Mutations in a minibinder directed at PilT

The target is the twitching motility protein PilT from Bacillota, or possibly one domain of it, with the sequence: MIKIIYGAKGSGKTKKIIEMANDSIAKELGDIVFIADTSRYIHEIKYQIRFTNTKESNIKSEDGFIGFIQGMQEANYDIRLFFIDGLARMIGKSIAEMKSCFDRLIQISNKTEATFVLTISEDYEKLPDFIKQFIDKKD

The starting design is a 71-residue minibinder with the sequence: MRIVATYEKGDVRVAIVEVEKGEYLMIVSYRDRKTGFRDFLVYAFEREDDITPDTVFVVYVQGEPVEVRVR

The predicted pose of the binder on its target:
């Protein structure tokens, strides 16, 4: 499953994804990984969550990001939940340019039954259609 | 990108991923003896020579050297 936390810059997405990650510890039976493009808020992440900063690992492309996910899963089959903040900044592309990356994440999620929660810095109306498919529109 | 090597011995698991030609990530998973949680180390490296079954890497896990022999 892919879940999206969306909203314009300054809308509190980073706070929300941190809160969701910390709250997931009680419900998650597998391992939890938090992937970010900065270590600035590492002290806000509970110690039960594996935190990684992609700038320290020189991850800066879609292939690099996907390879990192698959490599982590190959080295640890118990990861059930990924939290990803700053993907567009990590890659240097707009989310609209990343359809193929999300298609690969869908395939990985289906194959491994892992959930990916990502932040996207756009209001709903500006989200690409392929992103809107991950957002529940039901009231 | 592709997984080019895996290794496992005891509580240590390793995956080596080629993300672009000659550019690799080595992900070393281990169980932290103090906390009991599975943690990891990530190494980014470049290499002109192919990684082959004869290639050996040495990584330090919790202060001890681990020889990683590729498939």
């Amino acid at each position: 499953m892919i879940k999206i936390i969306y909203g314009a810059k300054g809308s509190g997405k980073t706070k929300k994804i941190i809160e969701m990650a910390n709250d997931s510890i009680a419900k998650e039976l597998g391992d939890i990984v938090f992937i970010a493009d900065t270590s600035r808020y590492i002290h806000e992440i509970k110690y039960q969550i594996r935190f990684t900063n992609t700038k320290e690992s020189n991850i800066k492309s879609e292939d690099g990001f996907i390879g990192f996910i698959q490599g982590m899963q190959e080295a640890n089959y118990d990861i059930r939940l990924f939290f990803i903040d700053g993907l567009a900044r990590m890659i240097g592309k707009s989310i609209a340019e990343m359809k193929s990356c999300f298609d690969r994440l869908i395939q990985i999620s289906n194959k491994t039954e892992a959930t990916f929660v990502l932040t996207i810095s756009e209001d709903y109306e500006k989200l690409p259609d392929f992103i809107k498919q991950f957002i529940d529109k039901k009231d | 990108m592709r997984i080019v090597a895996t290794y496992e011995k005891g509580d240590v698991r390793v995956a080596i991923v080629e993300v672009e030609k000659g550019e690799y990530l080595m992900i070393v998973s281990y169980r932290d003896r103090k906390t009991g949680f599975r943690d990891f180390l990530v190494y980014a490296f470049e290499r002109e020579d192919d990684i082959t079954p004869d290639t050996v890497f040495v990584v330090y896990v919790q202060g001890e050297p681990v020889e990683v022999r590729v498939r």

All structures and effects described here are predictions from a structural model, plausible but untested by experiment.

The first trial combines V19L and I27L in the binder and is predicted to be deleterious. Position 19 still lies against target G64, and position 27 against target F68, G71 and M72. These unchanged partners do not explain the loss, although β-branched valine and isoleucine generally suit strands better than leucine does. The starting design remains the running best.

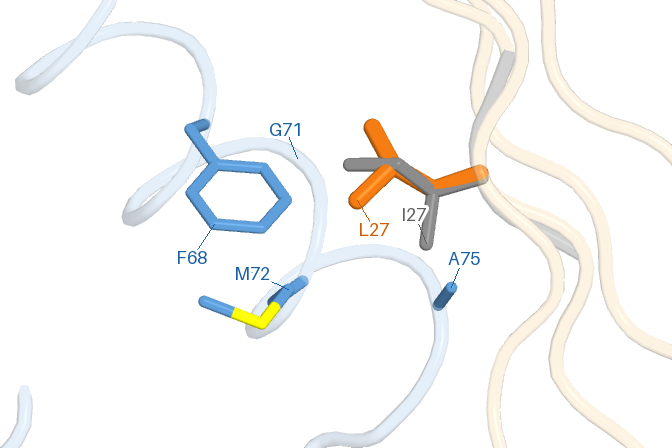
Binder I27L beside target F68, G71, M72 and A75, with the old side chain in gray, the new one in orange and target residues in blue. In every panel, a dashed line is a polar contact in that particular model; a bond that most other predictions lack is treated as absent in the text.

In trial 2, I3V with A15M is predicted to be strongly deleterious. Both original residues touch target E74, and binder A15 also meets target G71, whereas the variant cannot be placed reliably. A helical glycine allows a close approach, so methionine may be too long here, though I3V could contribute.

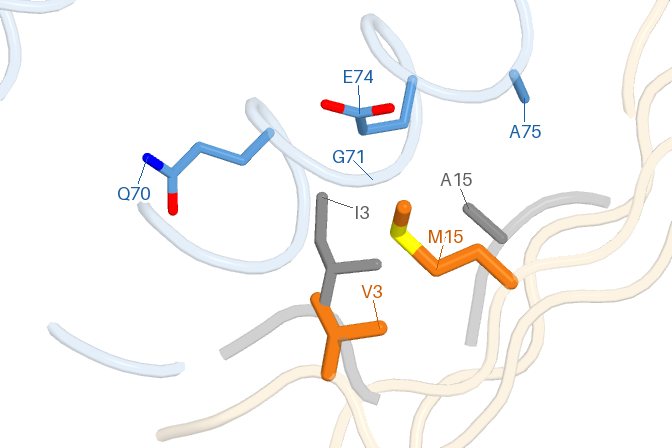
Binder A15M and I3V with target Q70, G71, E74 and A75.

Trial 3, M1E, is predicted to be neutral and is not kept. Methionine rests on target I66, G67 and Q70; glutamate instead forms a salt bridge with target R104 while approaching the like charge of D63. The attraction plausibly offsets the repulsion and the lost packing.

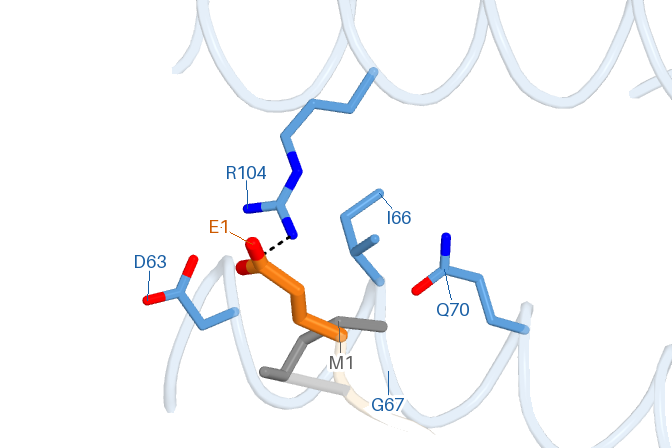
Binder M1E with target D63, I66, G67, Q70 and R104.

With V17G in trial 4, predicted binding is much weaker. Valine covers target G67, and without it the model finds no dependable binding arrangement. Glycine probably leaves a gap against the target helix and loosens the binder's second strand.

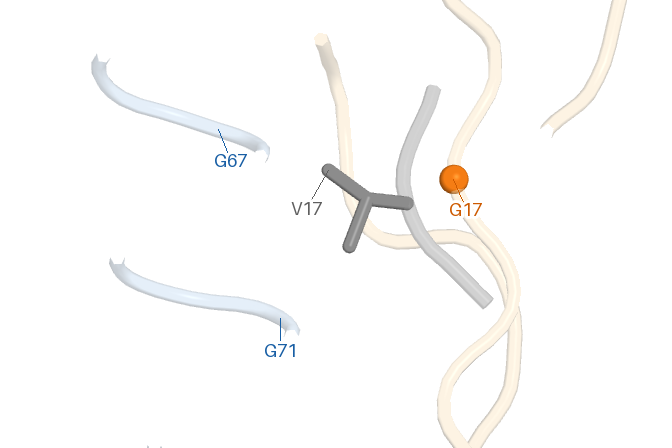
Binder V17G with target G67 and G71.

Trial 5 pairs A15R with E20I and is predicted to be strongly deleterious. Binder A15 sits against target G71 and E74, while binder E20 only grazes target S61; the variant yields no credible complex. Crowding at position 15 would fit both this result and trial 2, but neither isolates it.

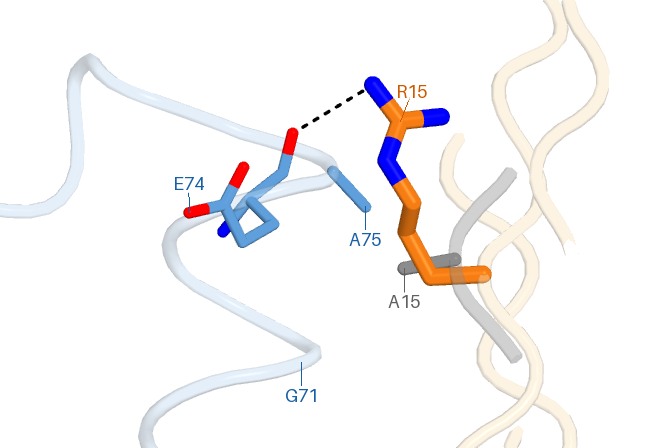
Binder A15R with target G71, E74 and A75.

The variant of trial 6, V17H with F40V, is predicted to bind far more weakly. Its placement is uncertain, whereas the original valine meets target G67 and the phenylalanine meets target R50 and M72. Histidine may be too bulky and polar for the first site, or valine too short for the second.

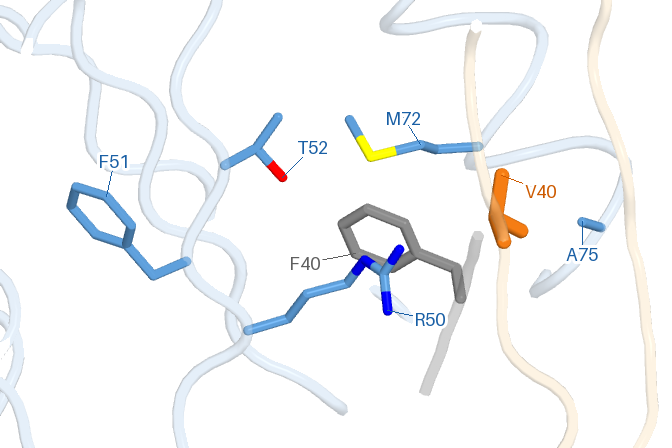
Binder F40V with target R50, F51, T52, M72 and A75.

Trial 7 introduces V17M and A44L, and predicted binding is weaker. Position 17 shifts from target G67 to G71, and leucine 44 makes fuller contact with target N58. Binder V19 and L25 lose target G64 and I59, respectively, which suggests that the longer methionine may displace the sheet.

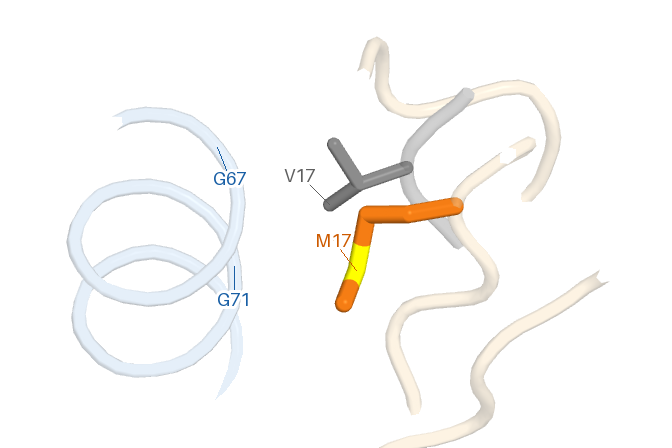
Binder V17M with target G67 and G71.

In trial 8, I3G with F37S is predicted to be deleterious. Position 3 loses target E74 and position 37 loses target Y47 and Q48, with neither replacement finding a stable partner. New contacts elsewhere apparently fail to make up for removing two hydrophobic side chains.

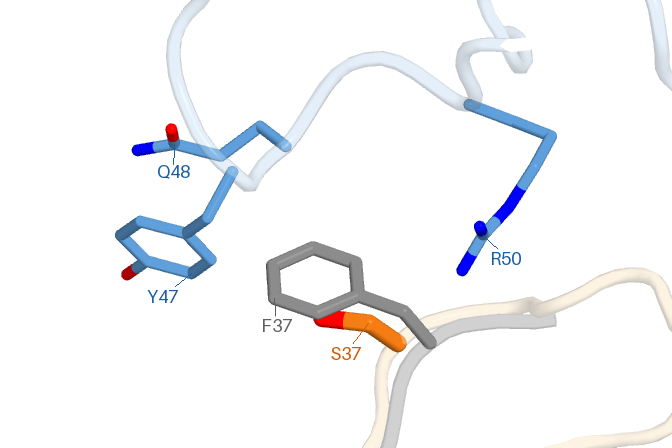
Binder F37S with target Y47, Q48 and R50.

Trial 9 combines L25V and S29I, and predicted binding is much weaker. Binder L25 reaches target I59 and F68, and binder S29 hydrogen-bonds to the backbone of target A75. The variant has no well-defined position on the target; the shorter reach of valine, the loss of the serine hydroxyl, or both may be responsible.

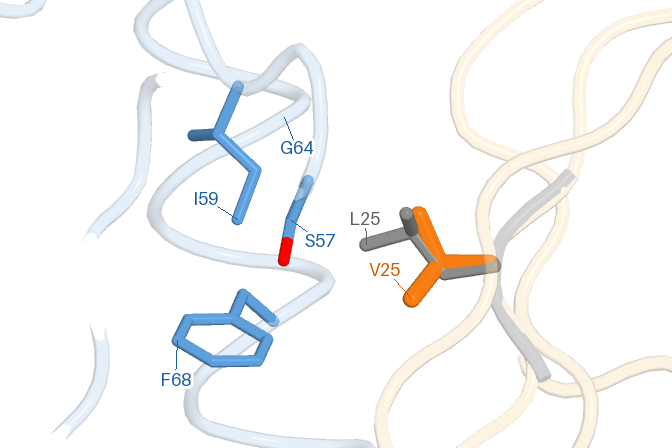
Binder L25V, overlaid on the earlier design's pose, with target S57, I59, G64 and F68.

Trial 10, A44Y, is predicted to be beneficial. Alanine scarcely reaches target S57 and N58, whereas tyrosine lies against N58. The larger side chain probably fills unused space, and its ring and hydroxyl suit a partly polar surface. This variant becomes the running best.

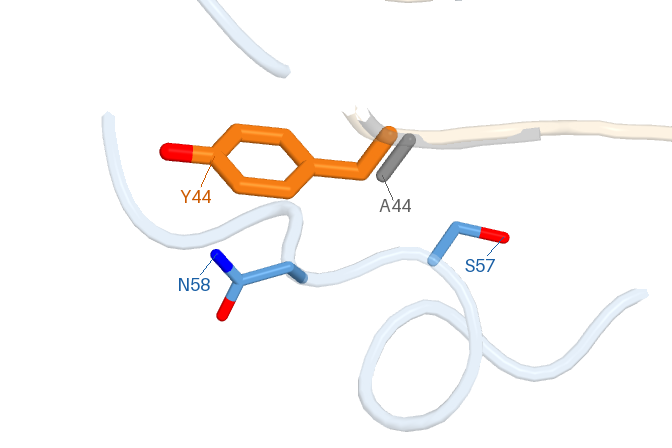
Binder A44Y with target S57 and N58.

In trial 11, I27V with the reversion Y44A is predicted to be strongly deleterious. Valine 27 keeps target G71 and M72 but loses F68, and alanine 44 again only brushes target S57 and N58. Undoing the tyrosine's gain likely explains part of the loss, which the shorter valine may compound.

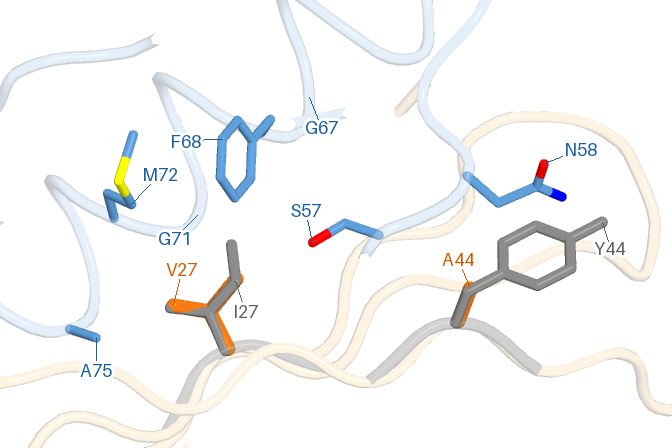
Binder I27V and Y44A with target S57, N58, G67, F68, G71, M72 and A75.

F40L, in trial 12, leaves predicted binding about the same and is not adopted. In the running best, phenylalanine contacts target M72, N76 and I79; leucine contacts R50 and M72. Their shared hold on M72 suggests that a sizeable aliphatic side chain can stand in for the ring.

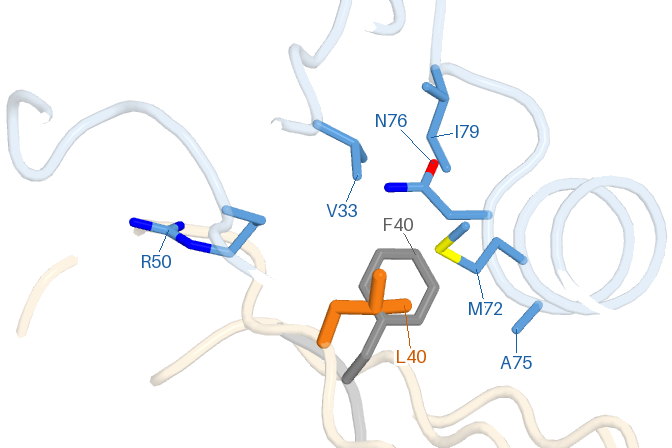
Binder F40L with target V33, R50, M72, A75, N76 and I79.

Trial 13, F37L with R38K, is predicted to be neutral, and the running best is unchanged. Leucine preserves the contacts with target Y47 and Q48. Where arginine leans on target N76, lysine hydrogen-bonds to it, adding a salt bridge with target D78 and a backbone hydrogen bond to R50. The cost of shedding water, or a new approach of binder E20 to the like-charged target D63, may cancel these gains.

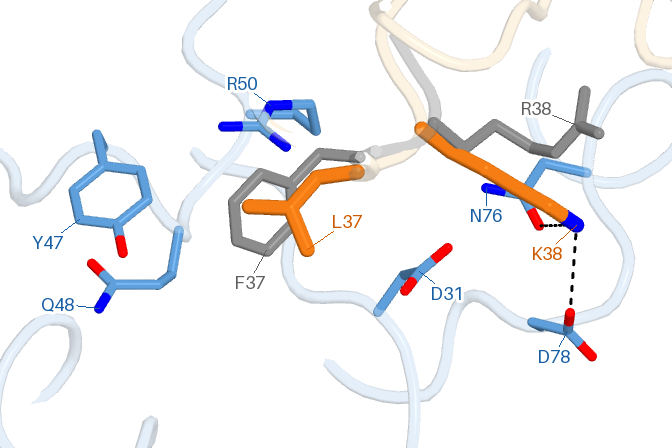
Binder R38K and F37L with target D31, Y47, Q48, R50, N76 and D78.

Trial 14 joins M1Y to F37L, and the variant is predicted to bind more tightly. Tyrosine keeps methionine's contacts with target D63, G67 and Q70, adds I66, and forms a hydrogen bond to Q70 and a backbone one to D63. Leucine 37 retains target Y47 and Q48, while binder E20 gains a polar contact with target S61, and binder E23 with target N58 and K60. The contacts point toward the tyrosine, but it is not tested alone. Both mutations enter the running best.

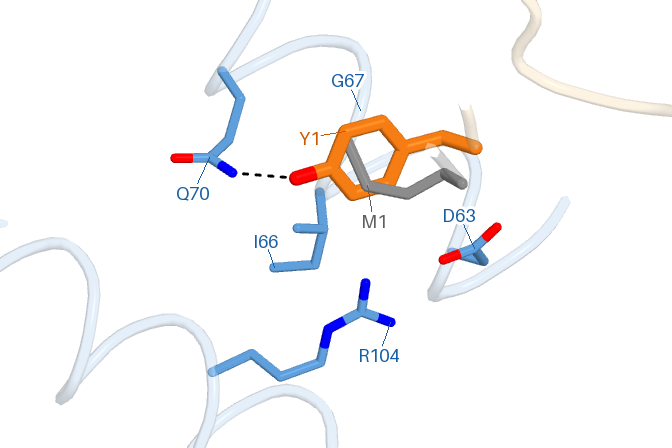
Binder M1Y with target D63, I66, G67, Q70 and R104.

In trial 15, R38L is predicted to be deleterious. Leucine keeps the backbone hydrogen bond to target R50 and the contact with N76, and also touches target D31. No partner is lost, so the likelier cause is a nonpolar group replacing a positive charge beside an acidic, polar patch.

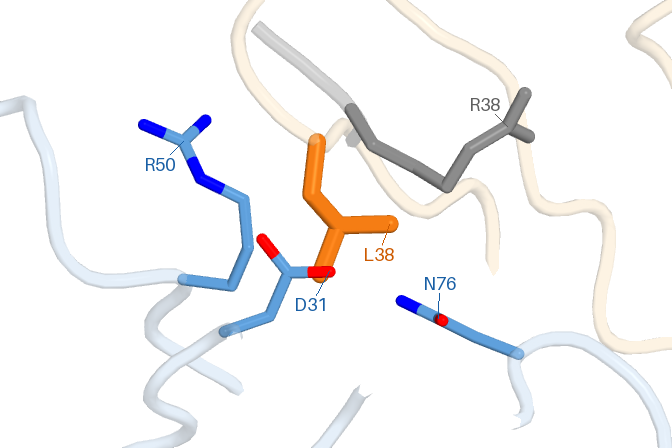
Binder R38L with target D31, R50 and N76.

With F40L and R69H in trial 16, predicted binding is stronger, and both are carried forward. Leucine 40 holds target R50 and M72 but gives up V33 and T52, while binder V19 gains target I59. Position 69 has no lasting target contact before or after. The contacts do not clearly explain the gain, and since F40L alone is neutral on an earlier background, neither mutation can take the credit.

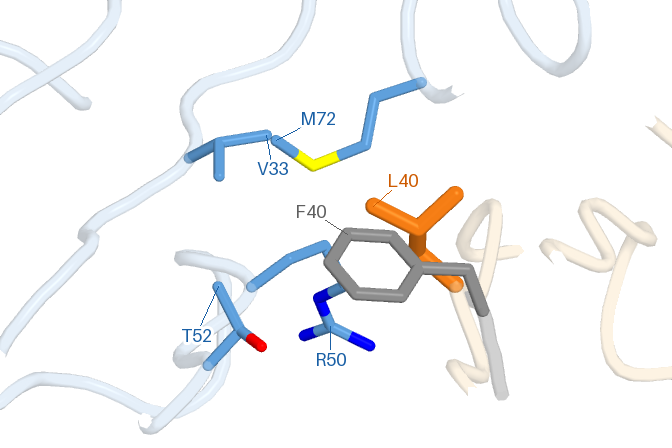
Binder F40L with target V33, R50, T52 and M72.

Trial 17, Y1R, is predicted to be strongly deleterious. Tyrosine covers target D63, I66 and G67 and hydrogen-bonds to D63 and Q70, whereas arginine settles against nothing. Despite the nearby aspartate, this site seems to reward packing over positive charge. Repulsion from target R104 may contribute, consistent with glutamate being tolerated in trial 3.

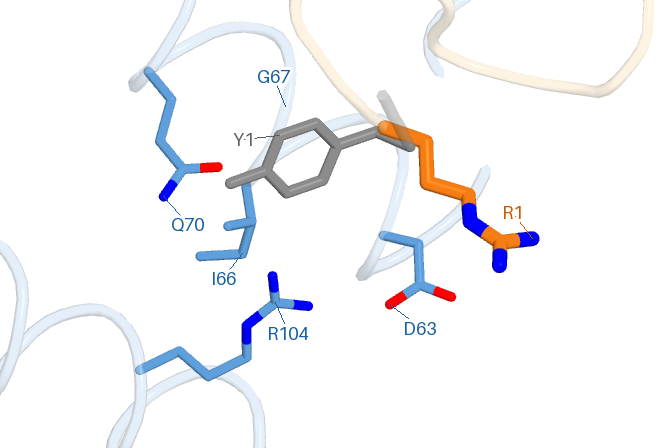
Binder Y1R with target D63, I66, G67, Q70 and R104.

Trial 18 tests I27V alone, which is predicted to be neutral and is not retained. Valine loses target F68 but keeps G71, M72 and A75. That contact thus appears dispensable here, so the large loss in trial 11 may reflect the pairing with Y44A or the different background.

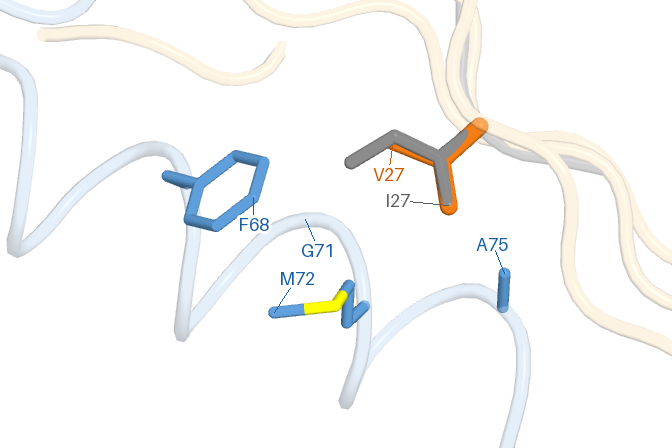
Binder I27V with target F68, G71, M72 and A75.

In trial 19, S29V with D39L makes predicted binding much weaker. The nonpolar replacements can reproduce neither serine's hydrogen bond to the backbone of target A75 nor aspartate's salt bridge with target R50, and no reliable complex emerges. Either loss could matter, although trial 9 also casts suspicion on position 29.

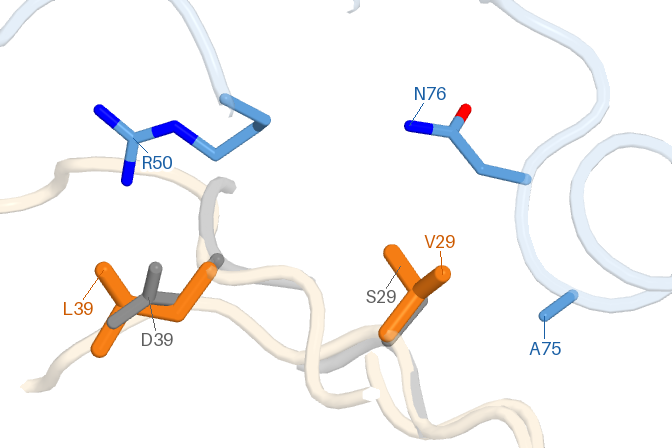
Binder S29V and D39L, overlaid on the earlier design's pose, with target R50, A75 and N76.

The best design overall comes from trial 16 and carries M1Y, F37L, F40L, A44Y and R69H. Its interface is modelled with confidence, and it is predicted to bind far more tightly than the starting design. Its sequence is: YRIVATYEKGDVRVAIVEVEKGEYLMIVSYRDRKTGLRDLLVYYFEREDDITPDTVFVVYVQGEPVEVHVR

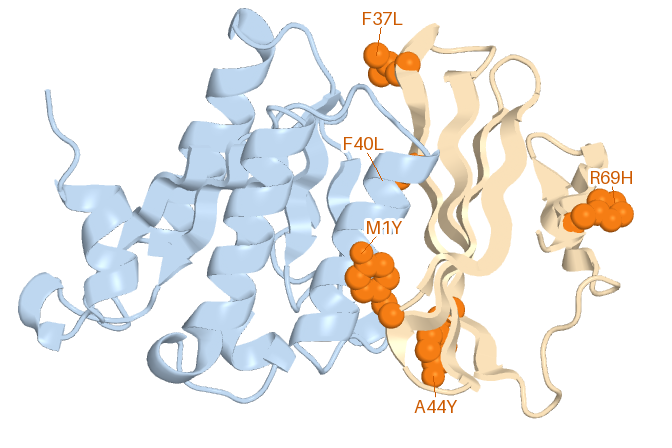
The whole final complex, with the target in pale blue, the binder in pale orange and side chains that differ from the start as orange spheres.

Against this target, the predictions favor a closely fitted, largely hydrophobic sheet over the helix bearing G64, G67, F68, G71 and M72. Compact binder residues A15, V17 and V19 face the glycines, while binder L25, I27, L40 and V42 cover F68 and M72, with valine tolerated at 27 in the final design and either leucine or phenylalanine serving at 40. At the margins, the favored design has tyrosine at position 1, along target D63 to Q70, and at 44, against target N58, and keeps hydrophobic side chains at 3 and 37. Its polar residues meet matching partners: binder S29 at the backbone of target A75, a positive residue at 38 beside target N76, and binder D39 opposite target R50.

The predictions disfavor glycine at binder position 17, arginine at 1 and leucine at 38. On the less certain evidence of paired mutations, they also argue against enlarging 15 or 17, placing leucine at both 19 and 27, shortening 25, stripping the side chains from 3 and 37, and making 29 or 39 nonpolar.